Editing a minibinder against NinB

The starting design is a helical minibinder of 63 residues: MPSPELRRRFAEARRAAEEFIRRNPGLSPEERRRVLRKARIFALLGPGIHEENLPQFERFLRQ

Its target is the recombination protein NinB from Morganellaceae: MEADFLFHESTKNTAWQHLKEVLATNQPHRIIIKPWKSNRSLSQNSLMWMWNDDISKAVNKISTEHLSKDEIHEYLKELFCPVKTISVMGVVREVKSTKLLDADEMTFYLRRVEVWCVDRGIKIRIPENSDYHRRRLDNE

Predicted starting complex, target first:
């Protein structure tokens, strides 16, 4: 689960309550602090689903098949999502889940999806205010 | 309108999926239907079935 809120002098007590709730779980968490922007940036996960919808619409225009964005998602995960190992009730399993990717892995995944779309003439949107766009421009 | 190439890909994917089902007789009727649907998806979006991508195709069916 991800929390995203304005951190400001006027909201500091609310922020402290959220952190206390997180500490009560006794599980490690990552905190990311970014400068506030008037237009919210589009997360990589949100962009991924925007692209799955764009791809679904493009395919459905030229085909009698009606593929949902979820079916597109499953296909693209097989192609480009790295395998992760998890434990479910003590049983080790290998899964492909974009929910398990860190930000750099997600950037790499989205790059592979982008190339796949370009190769097929499928138009996708890359908003300049997206986290993916910024990450492509960084030398990380 | 399906092209001759697309029709060929559908036929190849269906044959490979039916072989997969035969090798996995424990699949429920619902699971068999899902496998056949995934084969059609792979044929529609992918480059077709050949020796180098058969393991990837079968992993997709298994998901």
């Amino acid at each position: 689960m991800e929390a995203d809120f304005l951190f400001h002098e006027s909201t500091k007590n609310t922020a402290w309550q959220h952190l206390k709730e997180v500490l009560a779980t006794n599980q490690p968490h990552r905190i990311i602090i970014k400068p506030w922007k008037s237009n919210r940036s589009l997360s990589q996960n949100s962009l991924m689903w925007m692209w799955n919808d764009d791809i679904s619409k493009a395919v459905n225009k030229i085909s009698t098949e009606h593929l949902s964005k979820d079916e597109i998602h499953e296909y693209l995960k097989e192609l480009f999502c790295p395998v992760k190992t998890i434990s479910v009730m003590g049983v080790v399993r290998e899964v492909k889940s974009t929910k398990l990717l860190d930000a750099d892995e997600m950037t790499f995944y989205l790059r592979r999806v982008e190339v796949w779309c370009v190769d097929r003439g499928i138009k996708i949107r890359i908003p300049e205010n997206s986290d993916y766009h910024r990450r492509r421009l960084d030398n990380e | 309108m399906p092209s001759p190439e697309l029709r060929r890909r559908f036929a190849e994917a269906r044959r490979a999926a039916e072989e997969f089902i035969r090798r996995n007789p424990g699949l429920s009727p619902e699971e068999r239907r899902r496998v056949l649907r995934k084969a059609r998806i792979f044929a529609l979006l992918g480059p077709g079935i050949h020796e180098e991508n058969l393991p990837q195709f079968e992993r997709f069916l298994r998901q």

The binder's second helix lays I41, F42, L44 and L45 against a patch that includes the target's V59, L67 and Y75, while its R37 and R40 pair with nearby target glutamates. The third helix brings binder Q56, R59 and F60 to the target's E78. Every structure and outcome here is computed, and none is measured in the lab. Edited positions always belong to the binder.

Problem: How does the starting design respond to R to P at position 37, L to F at 44 and L to Q at 45?

Solution: This mutant is predicted to impair binding severely, and it cannot be placed reliably. Proline gives up salt bridges to target E65 and E71 and may distort the helix, while glutamine brings a polar group to a greasy patch. No single edit can be blamed.

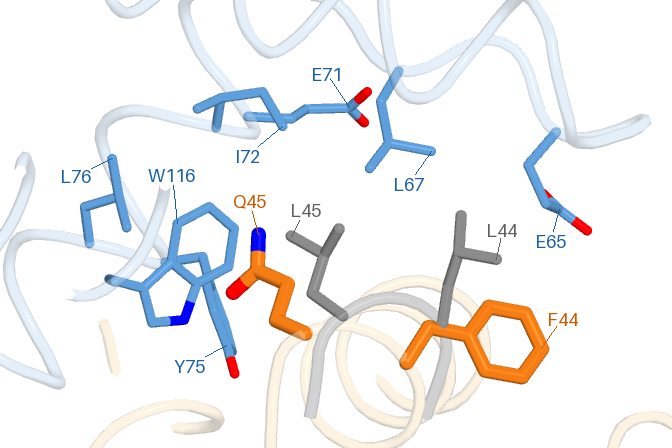
L to F at 44 and L to Q at 45 are overlaid on the earlier pose near target E65, L67 and Y75, with old side chains gray, new ones orange and target residues blue. These views use one predicted model apiece and draw its polar contacts as dashes; the discussion ignores those that don't recur across predictions.

Problem: What does F to L at position 10, in the first helix, do?

Solution: It comes out ahead in the prediction and becomes the current lead. Phenylalanine only grazes target E65, and leucine makes no lasting contact. Binder L45 gains target I72 while binder I41 loses target L67, so the benefit may come from a subtle reseating of the second helix.

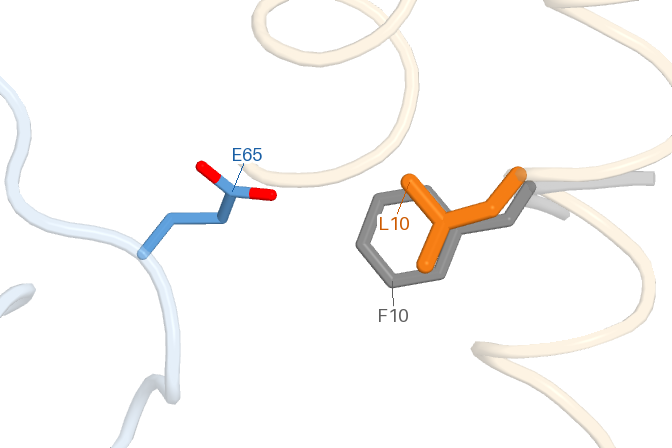
F to L at 10 is shown with target E65.

Problem: What follows from R to M at position 37, L to F at 44, L to I at 45 and R to K at 59?

Solution: The mutant scores far below the current lead, with no dependable pose. Methionine cannot form the salt bridges of binder R37, and two hydrophobic side chains facing target L67 change shape. Any of these could contribute.

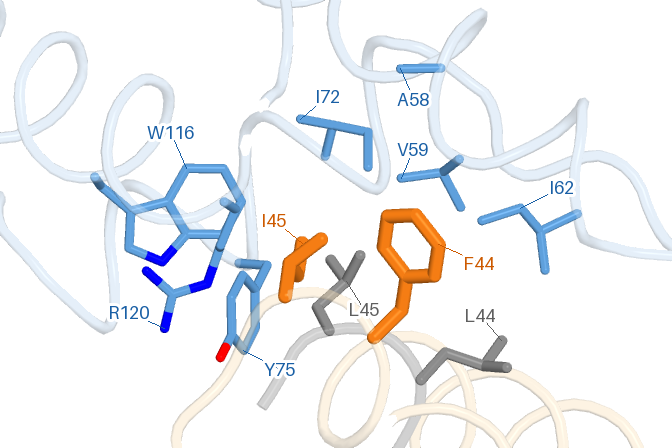
L to I at 45 and L to F at 44 appear with target V59, I72, Y75 and W116.

Problem: How do I to M at position 41, L to I at 44 and L to V at 45 fare?

Solution: They fall far behind in the prediction, leaving the placement uncertain. All three stay hydrophobic, which suggests that shape matters too. Valine may be too short to span target V59, L67, I72 and Y75 as leucine does.

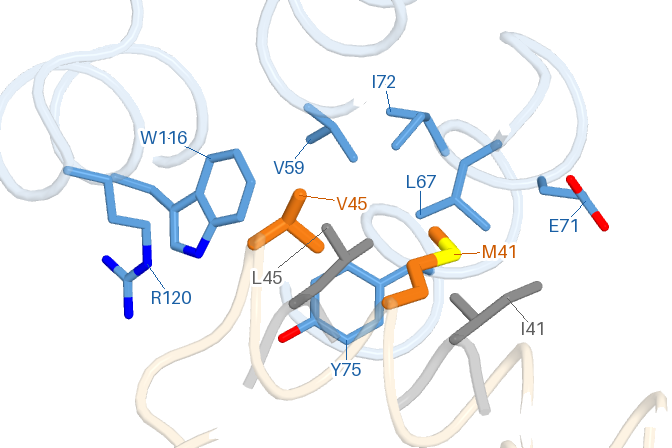
L to V at 45 and I to M at 41 appear with target V59, L67, E71 and Y75.

Problem: What about A to L at position 16, L to I at 44 and Q to N at 63?

Solution: Together they are predicted to improve binding, and all three enter the current lead. Binder I44 still meets target E65 and L67, and binder L16 stays off the interface. Binder N63 lacks glutamine's hydrogen bond to target E78, and binder I41 loses target Y75. These contacts do not explain the gain.

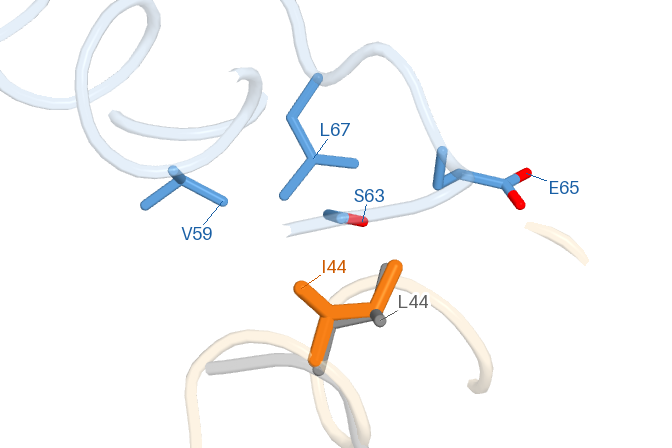
L to I at 44 is shown among target V59, S63, E65 and L67.

Problem: What is the effect of F to M at position 42, I to H at 44 and L to A at 45?

Solution: Predicted binding is badly impaired, and no trustworthy pose emerges. Position 42 loses the ring that rests against target Y75, and 44 turns more polar beside target L67. Alanine probably leaves a gap where leucine, in the current lead, reaches target W116 as well.

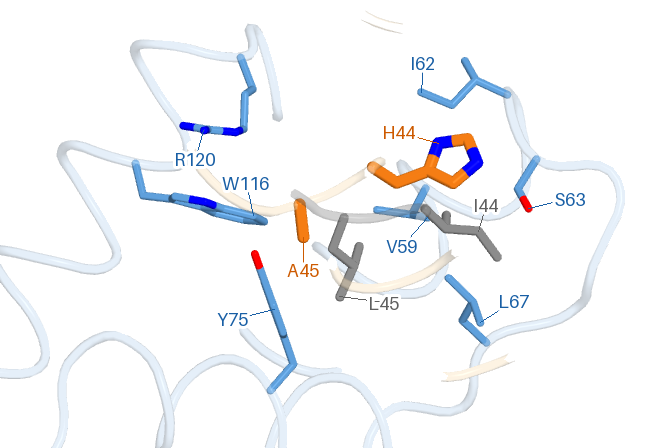
L to A at 45 and I to H at 44 appear with target V59, L67, Y75 and W116.

Problem: Does E to A at position 30 matter?

Solution: The mutant scores about level with the current lead, which stays. Neither side chain at this second-helix position holds on to the target, so the lost charge has no evident partner there.

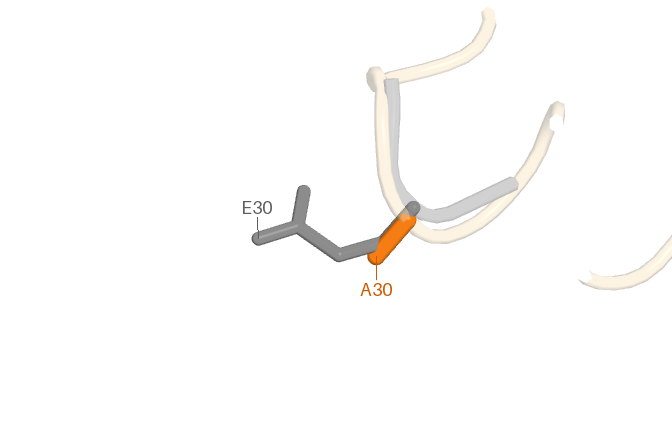
E to A at 30 is shown, with no target residue near enough to draw.

Problem: And I to V at position 49, in the loop after the second helix?

Solution: Predicted binding is essentially unchanged, and the edit is set aside. Both side chains stay clear of the target. Binder P2 loses its touch on target T64 at no apparent cost.

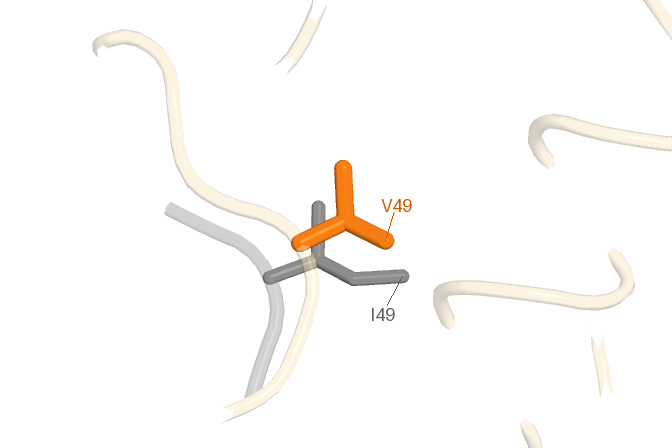
I to V at 49 is shown, without any target residue in range.

Problem: What comes of V to L at position 35, R to Y at 40, I to F at 44 and Q to E at 56?

Solution: This mutant comes out far behind in the prediction and has no reliable placement. Tyrosine forfeits the salt bridge to target E65, and glutamate puts a negative charge where glutamine touches target E78. The ring at 44 may also be too bulky, but the causes cannot be separated.

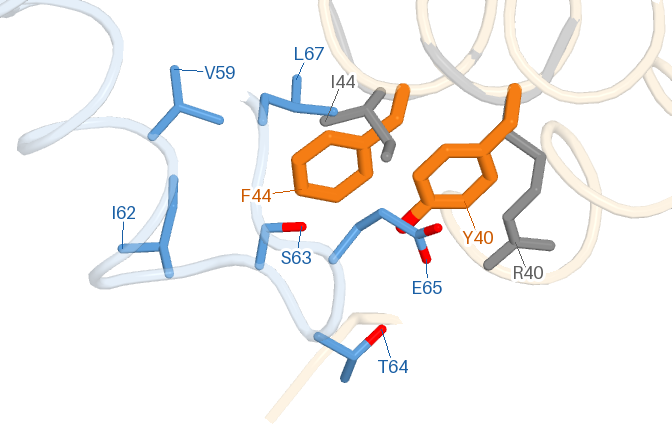
I to F at 44 and R to Y at 40 are overlaid on the earlier pose beside target S63, E65 and L67.

Problem: What does L to I at position 45 do by itself?

Solution: It scores far below the current lead. Isoleucine keeps target I72, Y75 and W116, and its backbone gains a hydrogen bond to target R120, but it loses target V59 and L67. The two side chains are isomers, so the likely cause is shape: isoleucine branches nearer the backbone and seems unable to fill the same pocket.

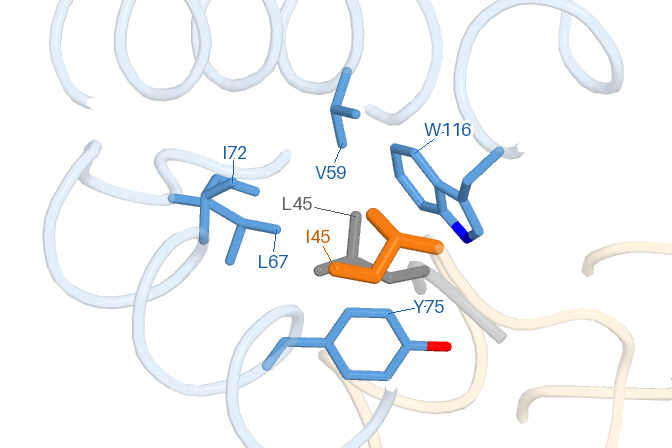
L to I at 45 is shown among target V59, L67, I72, Y75 and W116.

Problem: How does the design take R to E at position 37, I to M at 44 and L to M at 45?

Solution: The edits are predicted to impair binding greatly, and the pose becomes doubtful. Glutamate at 37 would be expected to repel target E65 and E71, which arginine attracts. That reversal makes the two flexible methionines hard to judge.

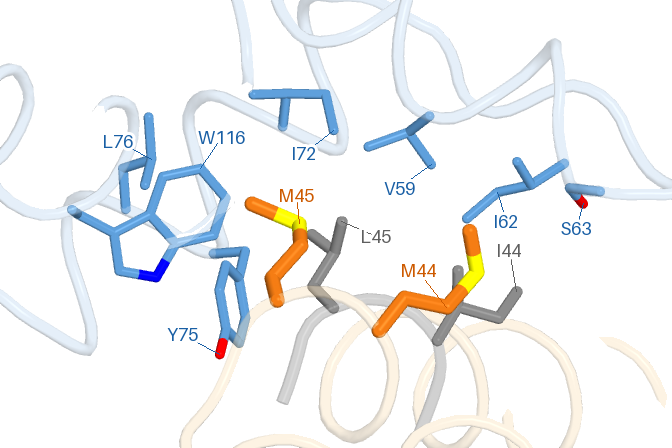
L to M at 45 and I to M at 44 appear with target V59, S63, I72 and Y75.

Problem: What happens with H to N at position 50?

Solution: The prediction shows a near tie, so the current lead stands. This loop position makes no persistent target contact with either polar side chain.

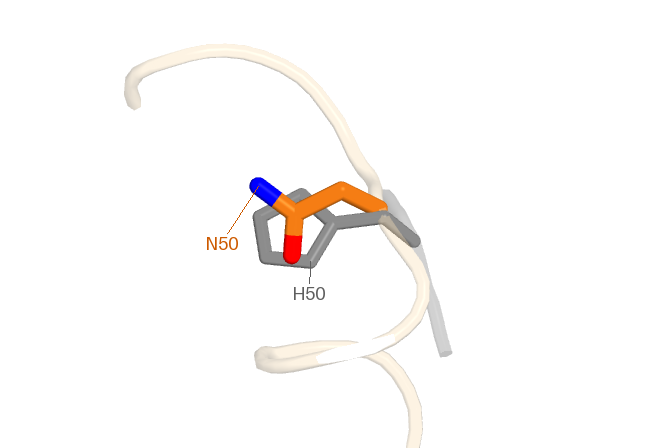
H to N at 50 is shown, with no target residue close by.

Problem: What results from M to L at position 1, Q to N at 56, R to Y at 59 and F to Y at 60?

Solution: The mutant scores far below the current lead. Binder N56 no longer reaches target E78, binder Y59 trades a salt bridge for packing against target E78 and K96, and binder Y60 loses target E74. New contacts from binder I41 and G46 to target Y75 do not compensate, suggesting that the third helix's hold around that glutamate matters.

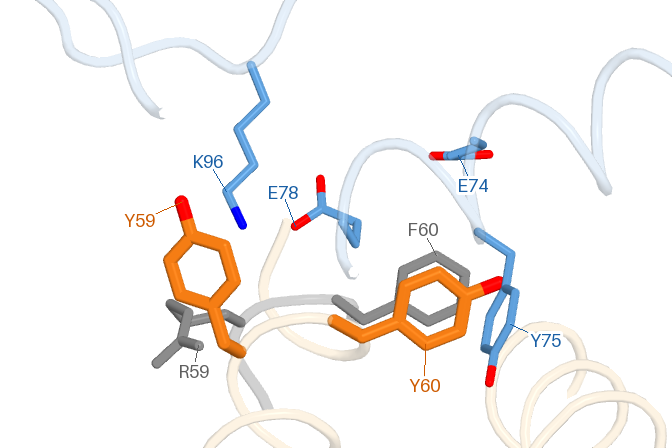
F to Y at 60 and R to Y at 59 appear with target E74, Y75, E78 and K96.

Problem: How about P to G at position 2, I to V at 41, R to Q at 59 and F to V at 60?

Solution: This set lands far behind in the prediction, without a convincing pose. Glutamine lacks the charge to pair with target E78, and valine at 60 probably cannot cover target E74, Y75 and E78 as the ring does. Each edit's share is unknown.

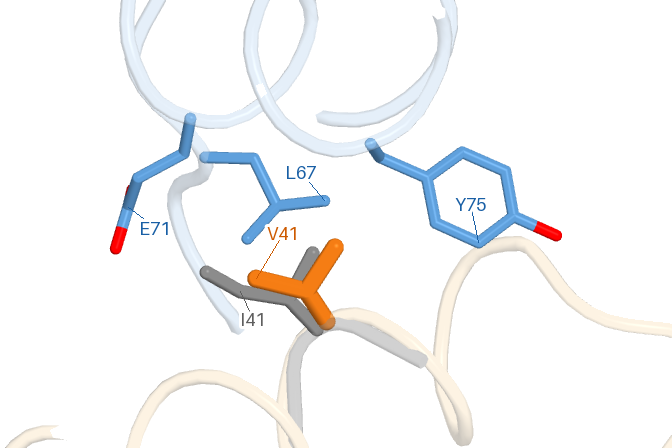
I to V at 41 is shown with target L67, E71 and Y75.

Problem: What do E to A at position 30, I to V at 41, I to V at 49 and H to N at 50 do together?

Solution: They are predicted to improve binding, and all four join the current lead. Valine at 41 keeps the contact with target E71, so the previous mutant's setback probably owes more to its other edits. The other three edits, each neutral alone, remain off the interface. Valine at 41 is never tested alone, and the contacts leave the gain unexplained.

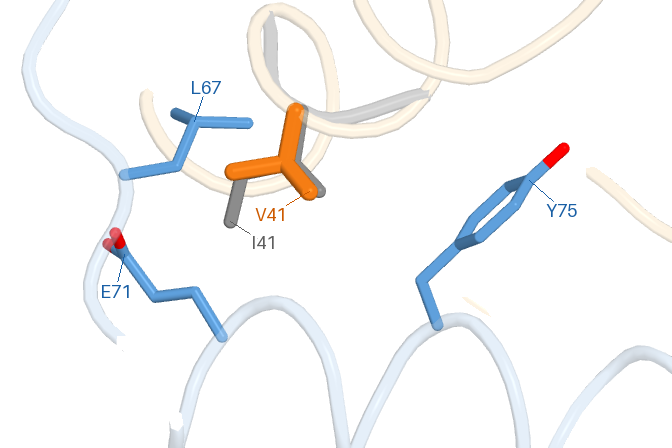
I to V at 41 appears beside target L67, E71 and Y75.

Problem: What is the outcome of R to V at position 37, F to L at 42, L to G at 45 and G to S at 46?

Solution: The mutant scores far below the current lead and cannot be positioned with confidence. It gives up the arginine's salt bridges, the ring against target Y75 and the whole side chain at 45. Glycine may also loosen the helix.

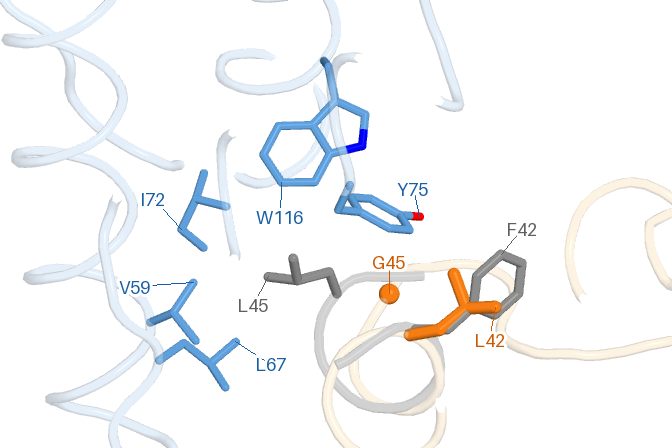
L to G at 45 and F to L at 42 are overlaid on the earlier pose near target V59, L67, Y75 and W116.

The best design overall carries the binder residues L10, L16, A30, V41, I44, V49, N50 and N63. It scores far above the start and has a confidently predicted interface: MPSPELRRRLAEARRLAEEFIRRNPGLSPAERRRVLRKARVFAILGPGVNEENLPQFERFLRN

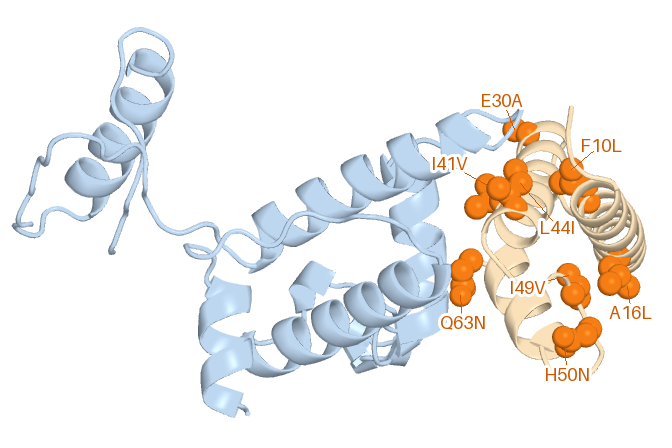
The final complex shows the target in pale blue, the binder in pale orange and side chains that differ from the start as orange spheres.

Against this target, the predictions most clearly favor leucine at binder position 45, nestled among target V59, L67, I72, Y75 and W116. Every mutant that replaces it falls far behind, including the lone swap to isoleucine. Beside it, modest aliphatic side chains suit the binder: isoleucine or valine at 41, and leucine or isoleucine at 44.

On weaker evidence from combined edits, the predictions also favor binder arginines at 37, 40 and 59, facing target E65, E71 and E78, with phenylalanines at 42 and 60 against target Y75 and glutamine at 56. Away from the interface, leucine is preferred to phenylalanine at binder position 10, while 30, 49 and 50 tolerate the edits tried. They argue against removing those positive charges, placing acids opposite the target's glutamates, putting a ring at 44 or reshaping the leucine at 45.